A binder for this site on LptE, the LPS assembly lipoprotein of Niveibacterium, faced a mixed surface of charged side chains, nonpolar patches and exposed backbone. It had to cover the nonpolar parts while offering hydrogen bonds to polar groups that it shielded from water.

The target sequence, possibly a single domain, was: MTLSRTIFALALSLLIGACGFHLRGAQPLPFQSIYLSVSAYSEAGAQLRRQIAANGTTRIVDKPEDAEVKLLIVGDAKEKVILSLDTKGRVREYELRQKIVFKVVDRGGREVIPATELNTKREMTFNDAQVLAKEQEEAQIYREMENDLVQRVLRRMSVAQWPLPDAPATQSAPAR

The starting minibinder was: DAERELRRRPKAMAFIEKYKDTEPGAPEQLLLMVRQGATPYQLDQYVRLGDKFFERKAARAAAQ

Structure prediction before any mutation:
Amino acid sequence: MTLSRTIFALALSLLIGACGFHLRGAQPLPFQSIYLSVSAYSEAGAQLRRQIAANGTTRIVDKPEDAEVKLLIVGDAKEKVILSLDTKGRVREYELRQKIVFKVVDRGGREVIPATELNTKREMTFNDAQVLAKEQEEAQIYREMENDLVQRVLRRMSVAQWPLPDAPATQSAPAR
Amino acid sequence: DAERELRRRPKAMAFIEKYKDTEPGAPEQLLLMVRQGATPYQLDQYVRLGDKFFERKAARAAAQ
């Protein structure tokens, strides 16, 4: 009785600890300020702004010259690929793919994070009897994929080396 | 008109002519994709995959 309750309490405590690691929110960024090269009105831009604001440590600025670093989205591609057909040649499954390429640079254009490609994909069943419902499902899946990619960008930025080591301007020769 | 749009795409029309009598679902799928706003790239993808798919299906049937 008492021993069984002690074992159960210990097991429950371990489970709570494990969930804590998986439930961590956004990690703080090492930057004081950031400029985002993507529009605030785009889905990715809105998600980036929302998640950086939830972070609480980094100010988003409207002008690149006011930022310590710039997040540049240098590629963003979505692809919808036929995954399988039924026996009559109708599409049965699509694979939805999204690839982004991002980099982070300082004011001088030095790479804080070099150009980095991130990919995600999801499978979606298709049924020609429910075309409108499947279009809505597709839009929802792309929103989830974009959120995943944004979280991965933020995670990569959270572990970036900042500030960068100085590049001495006078290393070659002093003025004499 | 989706049917008029397909008539302006030689690869899609060649595919339809090849399969219209043996695999009528394939022309129907192409028409659906055009109605949904499929790009020329997506139609080309279907034509390529569909041709491979039906060739394998026919080969499998012949081997039985």

All structures and binding effects here were predicted by a model, and experiments might show otherwise. Each step was compared with the template, the best design so far, and its swaps were discarded unless stated. Residues numbered up to 64 belong to the binder, and all higher numbers to the target.

## Step 1: Both contact helices

L32Y, Q36N, Y41H and Q45Y came together. Leu32 had rested on Phe126 and Asp128, and Gln36 on Val131, while Tyr41 hydrogen-bonded to Glu79 and Gln45 to the Ile82 backbone. The set was predicted to be very harmful. Tyr32 found Phe126 and Val131, but Asn36 and His41 only grazed the target, and Tyr45 lay on Ile82 without bonding. The missing hydrogen bonds probably contributed.

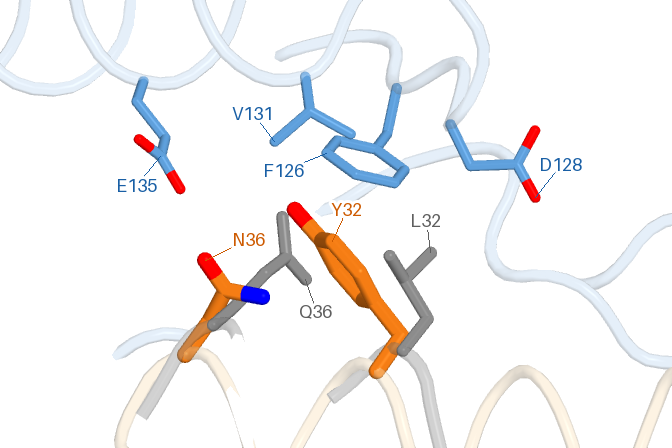
L32Y and Q36N near Phe126, Asp128, Val131 and Glu135, with old side chains gray, new ones orange and target residues blue. Dashes in these pictures mark polar contacts in a single prediction; only those that persist from model to model count as bonds in the text.

## Step 2: Aromatics on helix 3

A26Y and Q36W enlarged an alanine that brushed Lys88 and the glutamine on Val131. The prediction was that this was harmful. Tyr26 reached Gly89, and Trp36 covered Phe126, Asp128 and Val131, but Gln29 lost its hold on Val91 and Leu32 left Phe126. The added bulk may have displaced existing contacts.

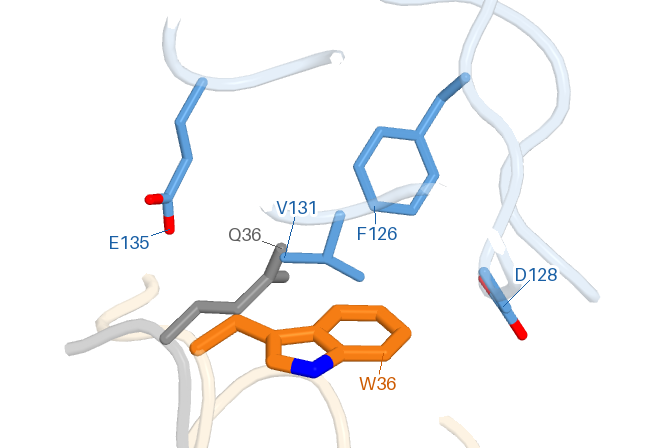
Q36W with target Phe126, Asp128, Val131 and Glu135.

## Step 3: Around the target loop

E28D, Q29R, F53Y and F54V followed. Glu28 had no steady partner, whereas Gln29 lay against Arg90 and bonded to the Val91 backbone. Phe53 covered Leu85 through Thr87, and Phe54 covered Lys88 and Gly89. These swaps were predicted to be very harmful. No reliable complex emerged, perhaps because several contacts with one loop changed at once.

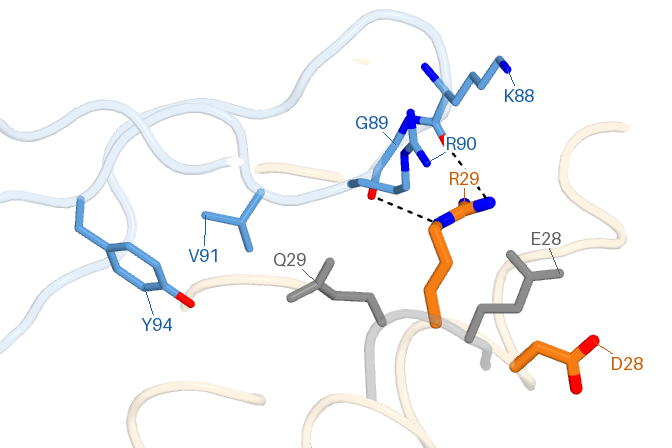
Q29R and E28D with target Lys88 through Val91 and Tyr94.

## Step 4: Isoleucine at 45

E23D shortened a loop residue with no lasting target contact, and Q45I replaced the glutamine lying along Val81 and Ile82. The pair was predicted to be harmful. Neither new residue engaged the target. Isoleucine's side chain cannot hydrogen-bond, so losing the link to the Ile82 backbone was the likelier cause.

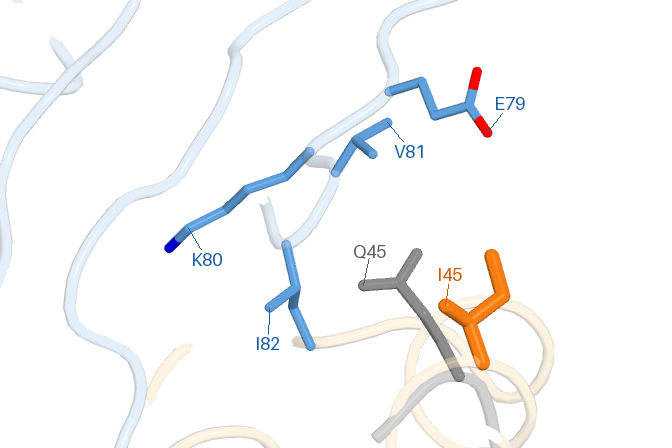
Q45I with target Glu79 through Ile82.

## Step 5: Methionine and valine

Q36M changed the residue on Val131, and L49V shortened the leucine on Ile82. Together they were predicted to be helpful, and this design became the template. Met36 stayed on Val131, while Val49 settled on Leu85. Gln45 added a bond to the Lys80 backbone, and Tyr46 reached Val91. Methionine plausibly suited the nonpolar valine, and the smaller residue at 49 may have let helix 4 seat better, but neither swap was tested alone.

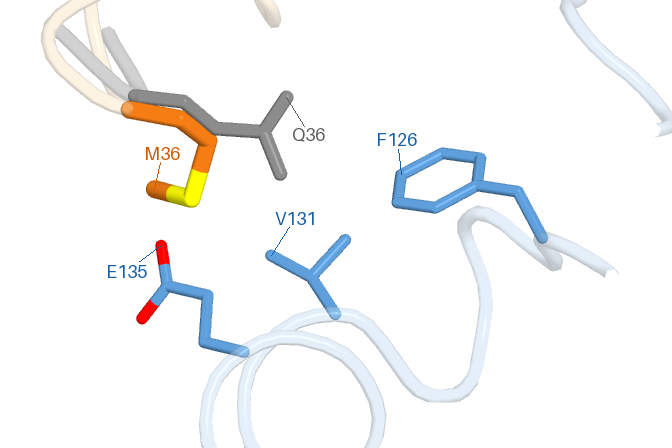
Q36M with target Phe126, Val131 and Glu135.

## Step 6: Positions 26 and 29

A26L enlarged the alanine near Lys88, while Q29R replaced the glutamine bonded to the Val91 backbone. A very harmful effect was predicted. Leu26 found no partner. Arg29 bonded to the Lys88 backbone instead and sat close to Arg90, while Lys57 lost its bond to Thr87. Repulsion between the arginines may have added to the cost of leaving Val91.

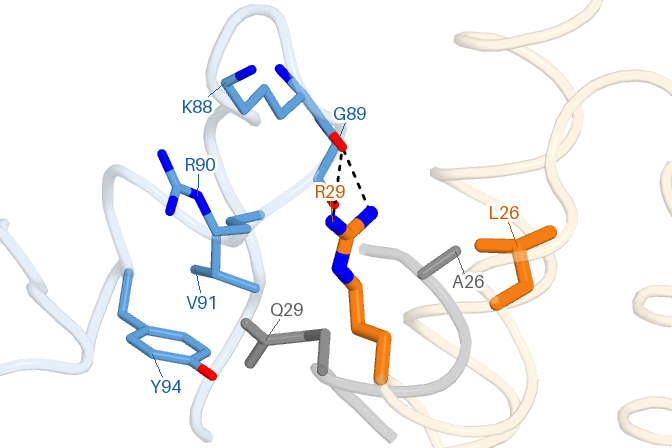
Q29R and A26L with target Lys88 through Val91 and Tyr94.

## Step 7: Similar side chains

Q45N and K57R preserved the chemistry of Gln45, bonded to the Lys80 and Ile82 backbones, and Lys57, bonded to that of Thr87. They were predicted to be very harmful. Arg57 kept its bond, but Asn45 scarcely reached Ile82, and Tyr46 and Phe53 lost some packing. Asparagine, one methylene shorter than glutamine, was probably too short to reach the strand.

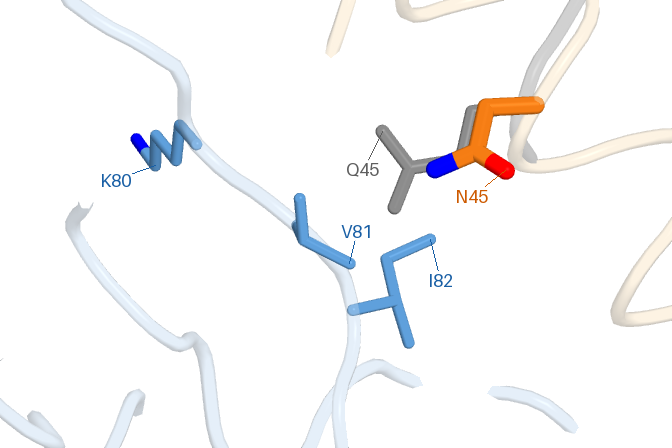
Q45N with target Lys80, Val81 and Ile82.

## Step 8: Positions 32 and 36

L32N and M36F altered the residues resting on Asp128 and Val131, respectively. This combination was predicted to be harmless, with no clear gain, so the template stood. Asn32 hydrogen-bonded to Asp128 and Phe36 lay on Val131, while Gln29 lost its bond to Val91. The gains and losses may have cancelled.

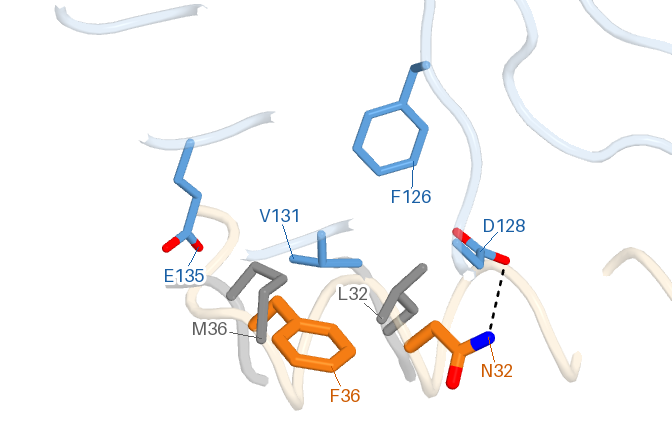
M36F and L32N with target Phe126, Asp128, Val131 and Glu135.

## Step 9: Two swaps per helix

L32I and M36R revisited the contacts with Asp128 and Val131, alongside Q45I and Y46F. Gln45 had bonded to the strand, and Tyr46 to the Gly89 backbone amid Ile82, Leu85 and Val91. The four were predicted to be very harmful. The binder had no dependable placement, possibly because neither new side chain on helix 4 could bond to backbone.

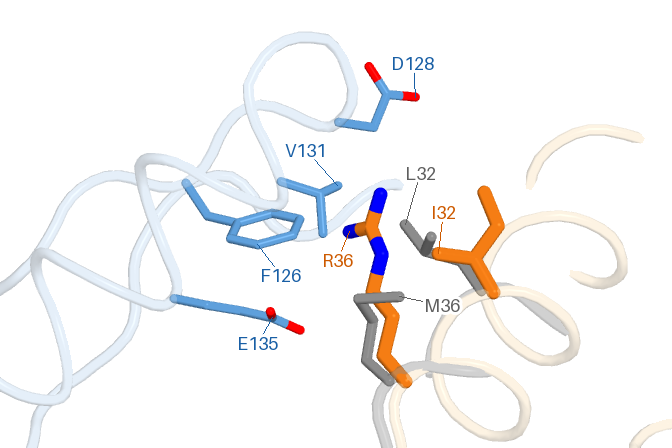
M36R and L32I, laid onto the earlier design's pose, with target Phe126, Asp128, Val131 and Glu135.

## Step 10: Two tyrosines

Y41E and Y46I replaced the tyrosines bonded to Glu79 and the Gly89 backbone. Their loss was predicted to be very harmful, and the model could not place the binder with confidence. Glu41 might have repelled Glu79, and isoleucine lacked the reach and hydroxyl of Tyr46.

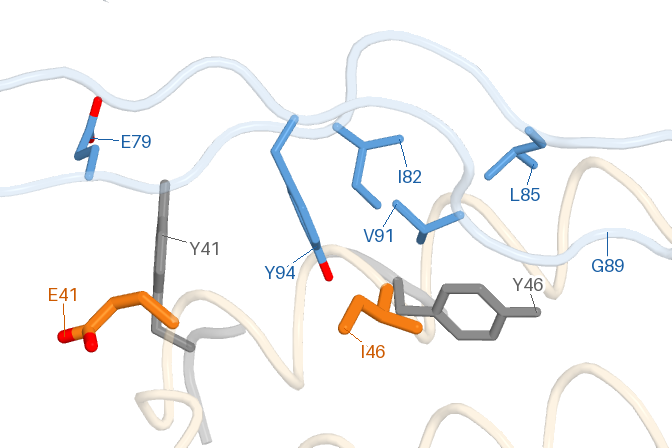
Y46I and Y41E with target Glu79, Ile82, Leu85, Gly89, Val91 and Tyr94.

## Step 11: A set including proline

Q29L, M36Y, Q42P and F53N changed residues on Val91, on Val131, just touching Lys80, and over Leu85 through Thr87, respectively. The prediction was very harmful, with no trustworthy complex to inspect. Leucine could not replace glutamine's hydrogen bond, asparagine offered little nonpolar surface, and proline can distort a helix. Any of these might have mattered.

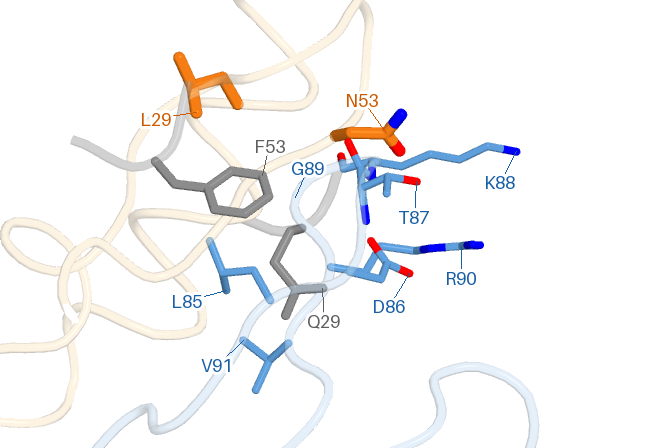
Q29L and F53N, laid onto the earlier design's pose, with target Leu85 through Val91.

## Step 12: Outside the main contacts

R9H, A26G, T39P and D44E involved residues with no steady target contact, apart from Ala26 brushing Lys88. The group was predicted to be helpful and was carried into a new template. The new residues stayed just as detached, although Tyr41 moved its hydrogen bond from Glu79 to the Lys80 backbone. The contacts did not explain the gain. Pro39 might have stiffened the loop before helix 4, but no swap was isolated.

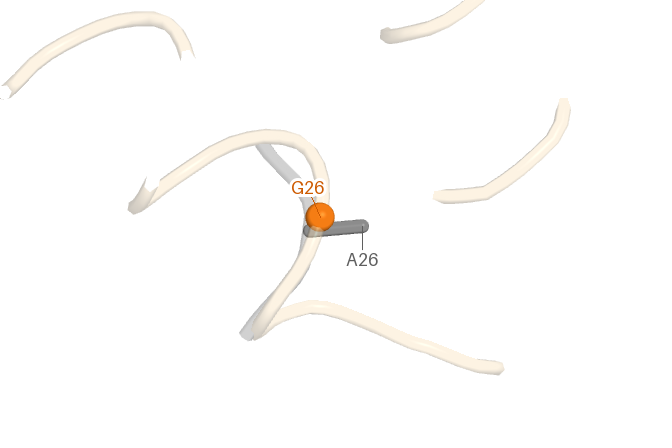
A26G, with no target residue close enough to be drawn.

## Step 13: Positions 41 and 42

Y41W and Q42T replaced Tyr41, now resting on Glu79 and bonded to the Lys80 backbone, and Gln42, which lay against Lys80. These were predicted to be harmful. Both positions lost steady contact, suggesting that tryptophan could not reproduce tyrosine's bonding geometry and that threonine was too short.

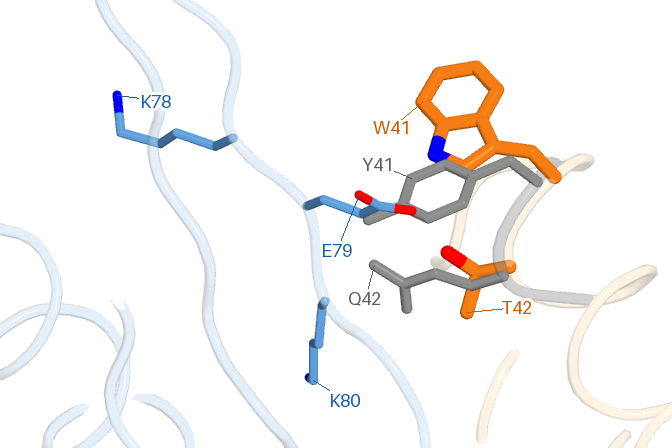
Y41W and Q42T with target Lys78, Glu79 and Lys80.

## Step 14: Polar residues on helix 4

Y46K and V49N changed the tyrosine on Ile82, Val91 and the Gly89 backbone, and the valine on Leu85. The model predicted a very harmful effect and gave no reliable binding arrangement. A charge and an amide were probably poor partners for this nonpolar patch.

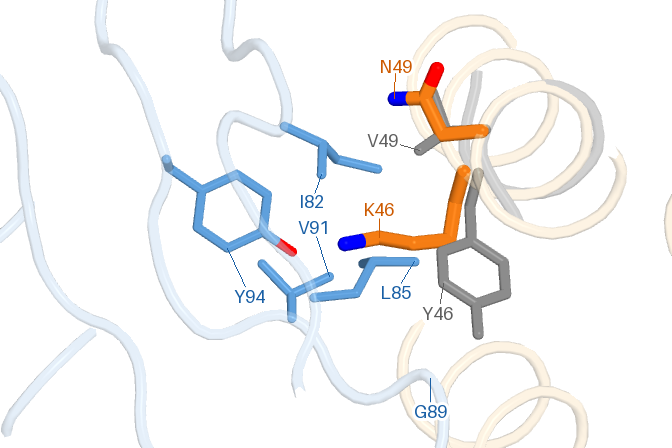
Y46K and V49N, laid onto the earlier design's pose, with target Ile82, Leu85, Gly89, Val91 and Tyr94.

## Step 15: Acids for aromatics

G26A restored alanine near Lys88. With it came Y41E, Y46D and F53D, replacing rings on Glu79, on Ile82 and Val91, and on Leu85 and Thr87. This too was predicted to be very harmful, and the binder's position became uncertain. Carboxylates are costly to remove from water and probably could not stand in for the rings.

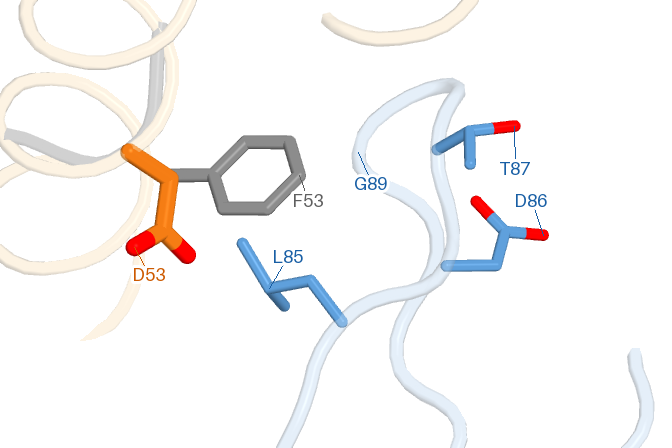
F53D, laid onto the earlier design's pose, with target Leu85, Asp86, Thr87 and Gly89.

## Step 16: Moving a hydroxyl

Y41F removed the hydroxyl near the Lys80 backbone, and F54Y added one to the ring on Lys88 and Gly89. The trade was predicted to be harmful. Tyr54 kept its packing and bonded to the Lys88 backbone, but Phe41 lost steady contact. The hydroxyl at 41 seemed the more valuable one.

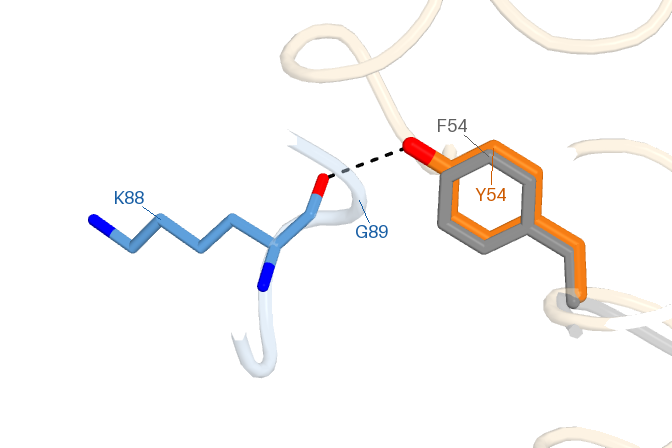
F54Y with target Lys88 and Gly89.

## Step 17: Positive charges on helix 3

Q29R and M36K replaced the glutamine on Arg90 and Val91 and the methionine on Phe126 and Val131. They were predicted to be very harmful. Arg29 formed a salt bridge with Asp128, and Lys36 with Glu135, but both left their original partners, and Leu32 slipped off Phe126. The ion pairs apparently did not repay the lost packing and backbone bond.

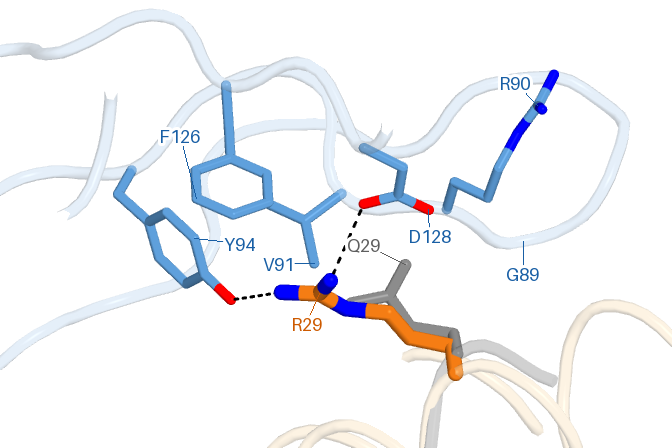
Q29R with target Gly89, Arg90, Val91, Tyr94, Phe126 and Asp128.

## Step 18: Along helix 4

Q45A and K57E replaced residues bonded to the backbone of the strand and of Thr87, while F53M and F54W changed the rings covering the stretch from Leu85 to Gly89. The combination was predicted to be very harmful. Met53 still packed well and Trp54 kept Gly89, but Ala45 and Glu57 hardly touched the target, and Gln29 left Val91. Lost backbone bonds again offered a likely explanation.

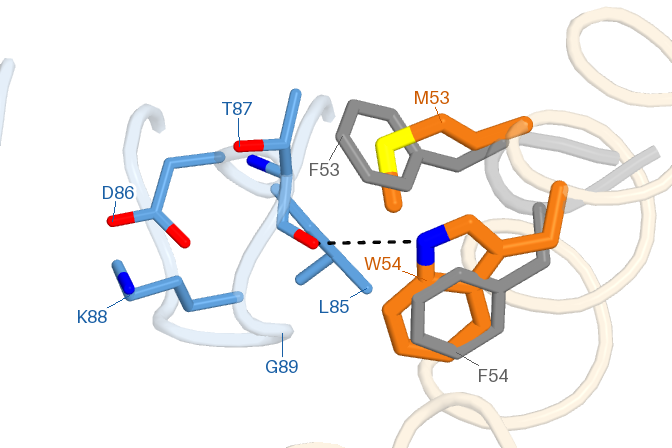
F53M and F54W, with the old binder laid onto the new pose, beside target Leu85 through Gly89.

## Step 19: Acids, an amide and a ring

L32E and Q42D put acids where the binder touched Phe126, Asp128 and Lys80. Y46F and K57N changed the residues bonded to the Gly89 and Thr87 backbones. A very harmful result was predicted. Asp42 formed a salt bridge with Lys80 and Phe46 retained its packing, but the bonds to Gly89 and Thr87 vanished and Glu32 only grazed Val131. New hydrogen bonds from Gly26 and Gln29 apparently could not compensate.

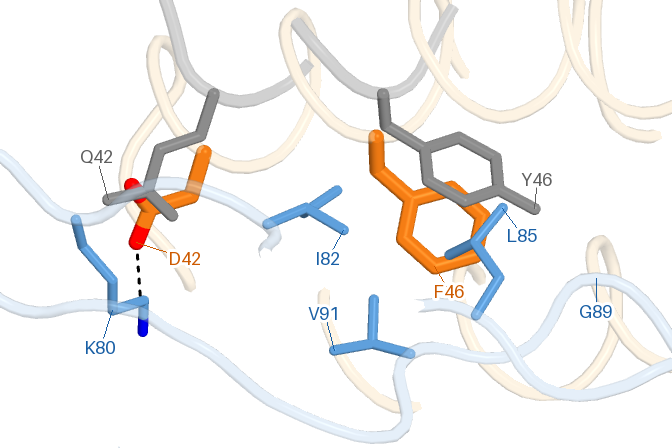
Y46F and Q42D with target Lys80, Ile82, Leu85, Gly89 and Val91.

## What the target asked of a binder

The best design was the template from step 12, carrying R9H, A26G, Q36M, T39P, D44E and L49V. It had a confidently modelled interface and was predicted to be a large improvement on the start.

Its sequence was: DAERELRRHPKAMAFIEKYKDTEPGGPEQLLLMVRMGAPPYQLEQYVRVGDKFFERKAARAAAQ

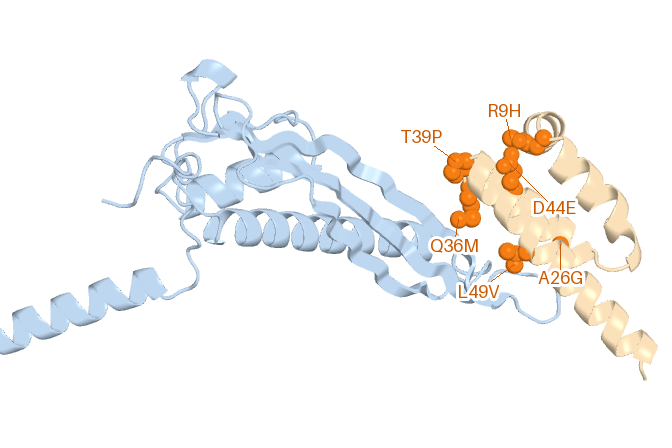
The final complex, with the target pale blue, the binder pale orange and side chains that differ from the start as orange spheres.

The predictions favored side chains with the reach to hydrogen-bond to the target's backbone: Gln45 to Lys80 and Ile82, Tyr41 to Lys80, Tyr46 to Gly89, Gln29 to Val91, and Lys57 to Thr87. They also favored nonpolar packing around those bonds, with Val49 and Phe53 on Leu85, Phe54 on Lys88 and Gly89, and Leu32 and Met36 at the patch formed by Phe126 and Val131. Asparagine at 32 with phenylalanine at 36 was tolerated.

The predictions disfavored shortening Gln45 or removing its amide, losing the hydroxyls at 41 and 46, enlarging residue 26, placing arginine at 29, and putting charges against nonpolar patches. Because swaps always came in groups, these preferences remained inferences. Although the site was rich in charges, every design that gained a salt bridge gave up backbone bonds or packing and was predicted to fare much worse.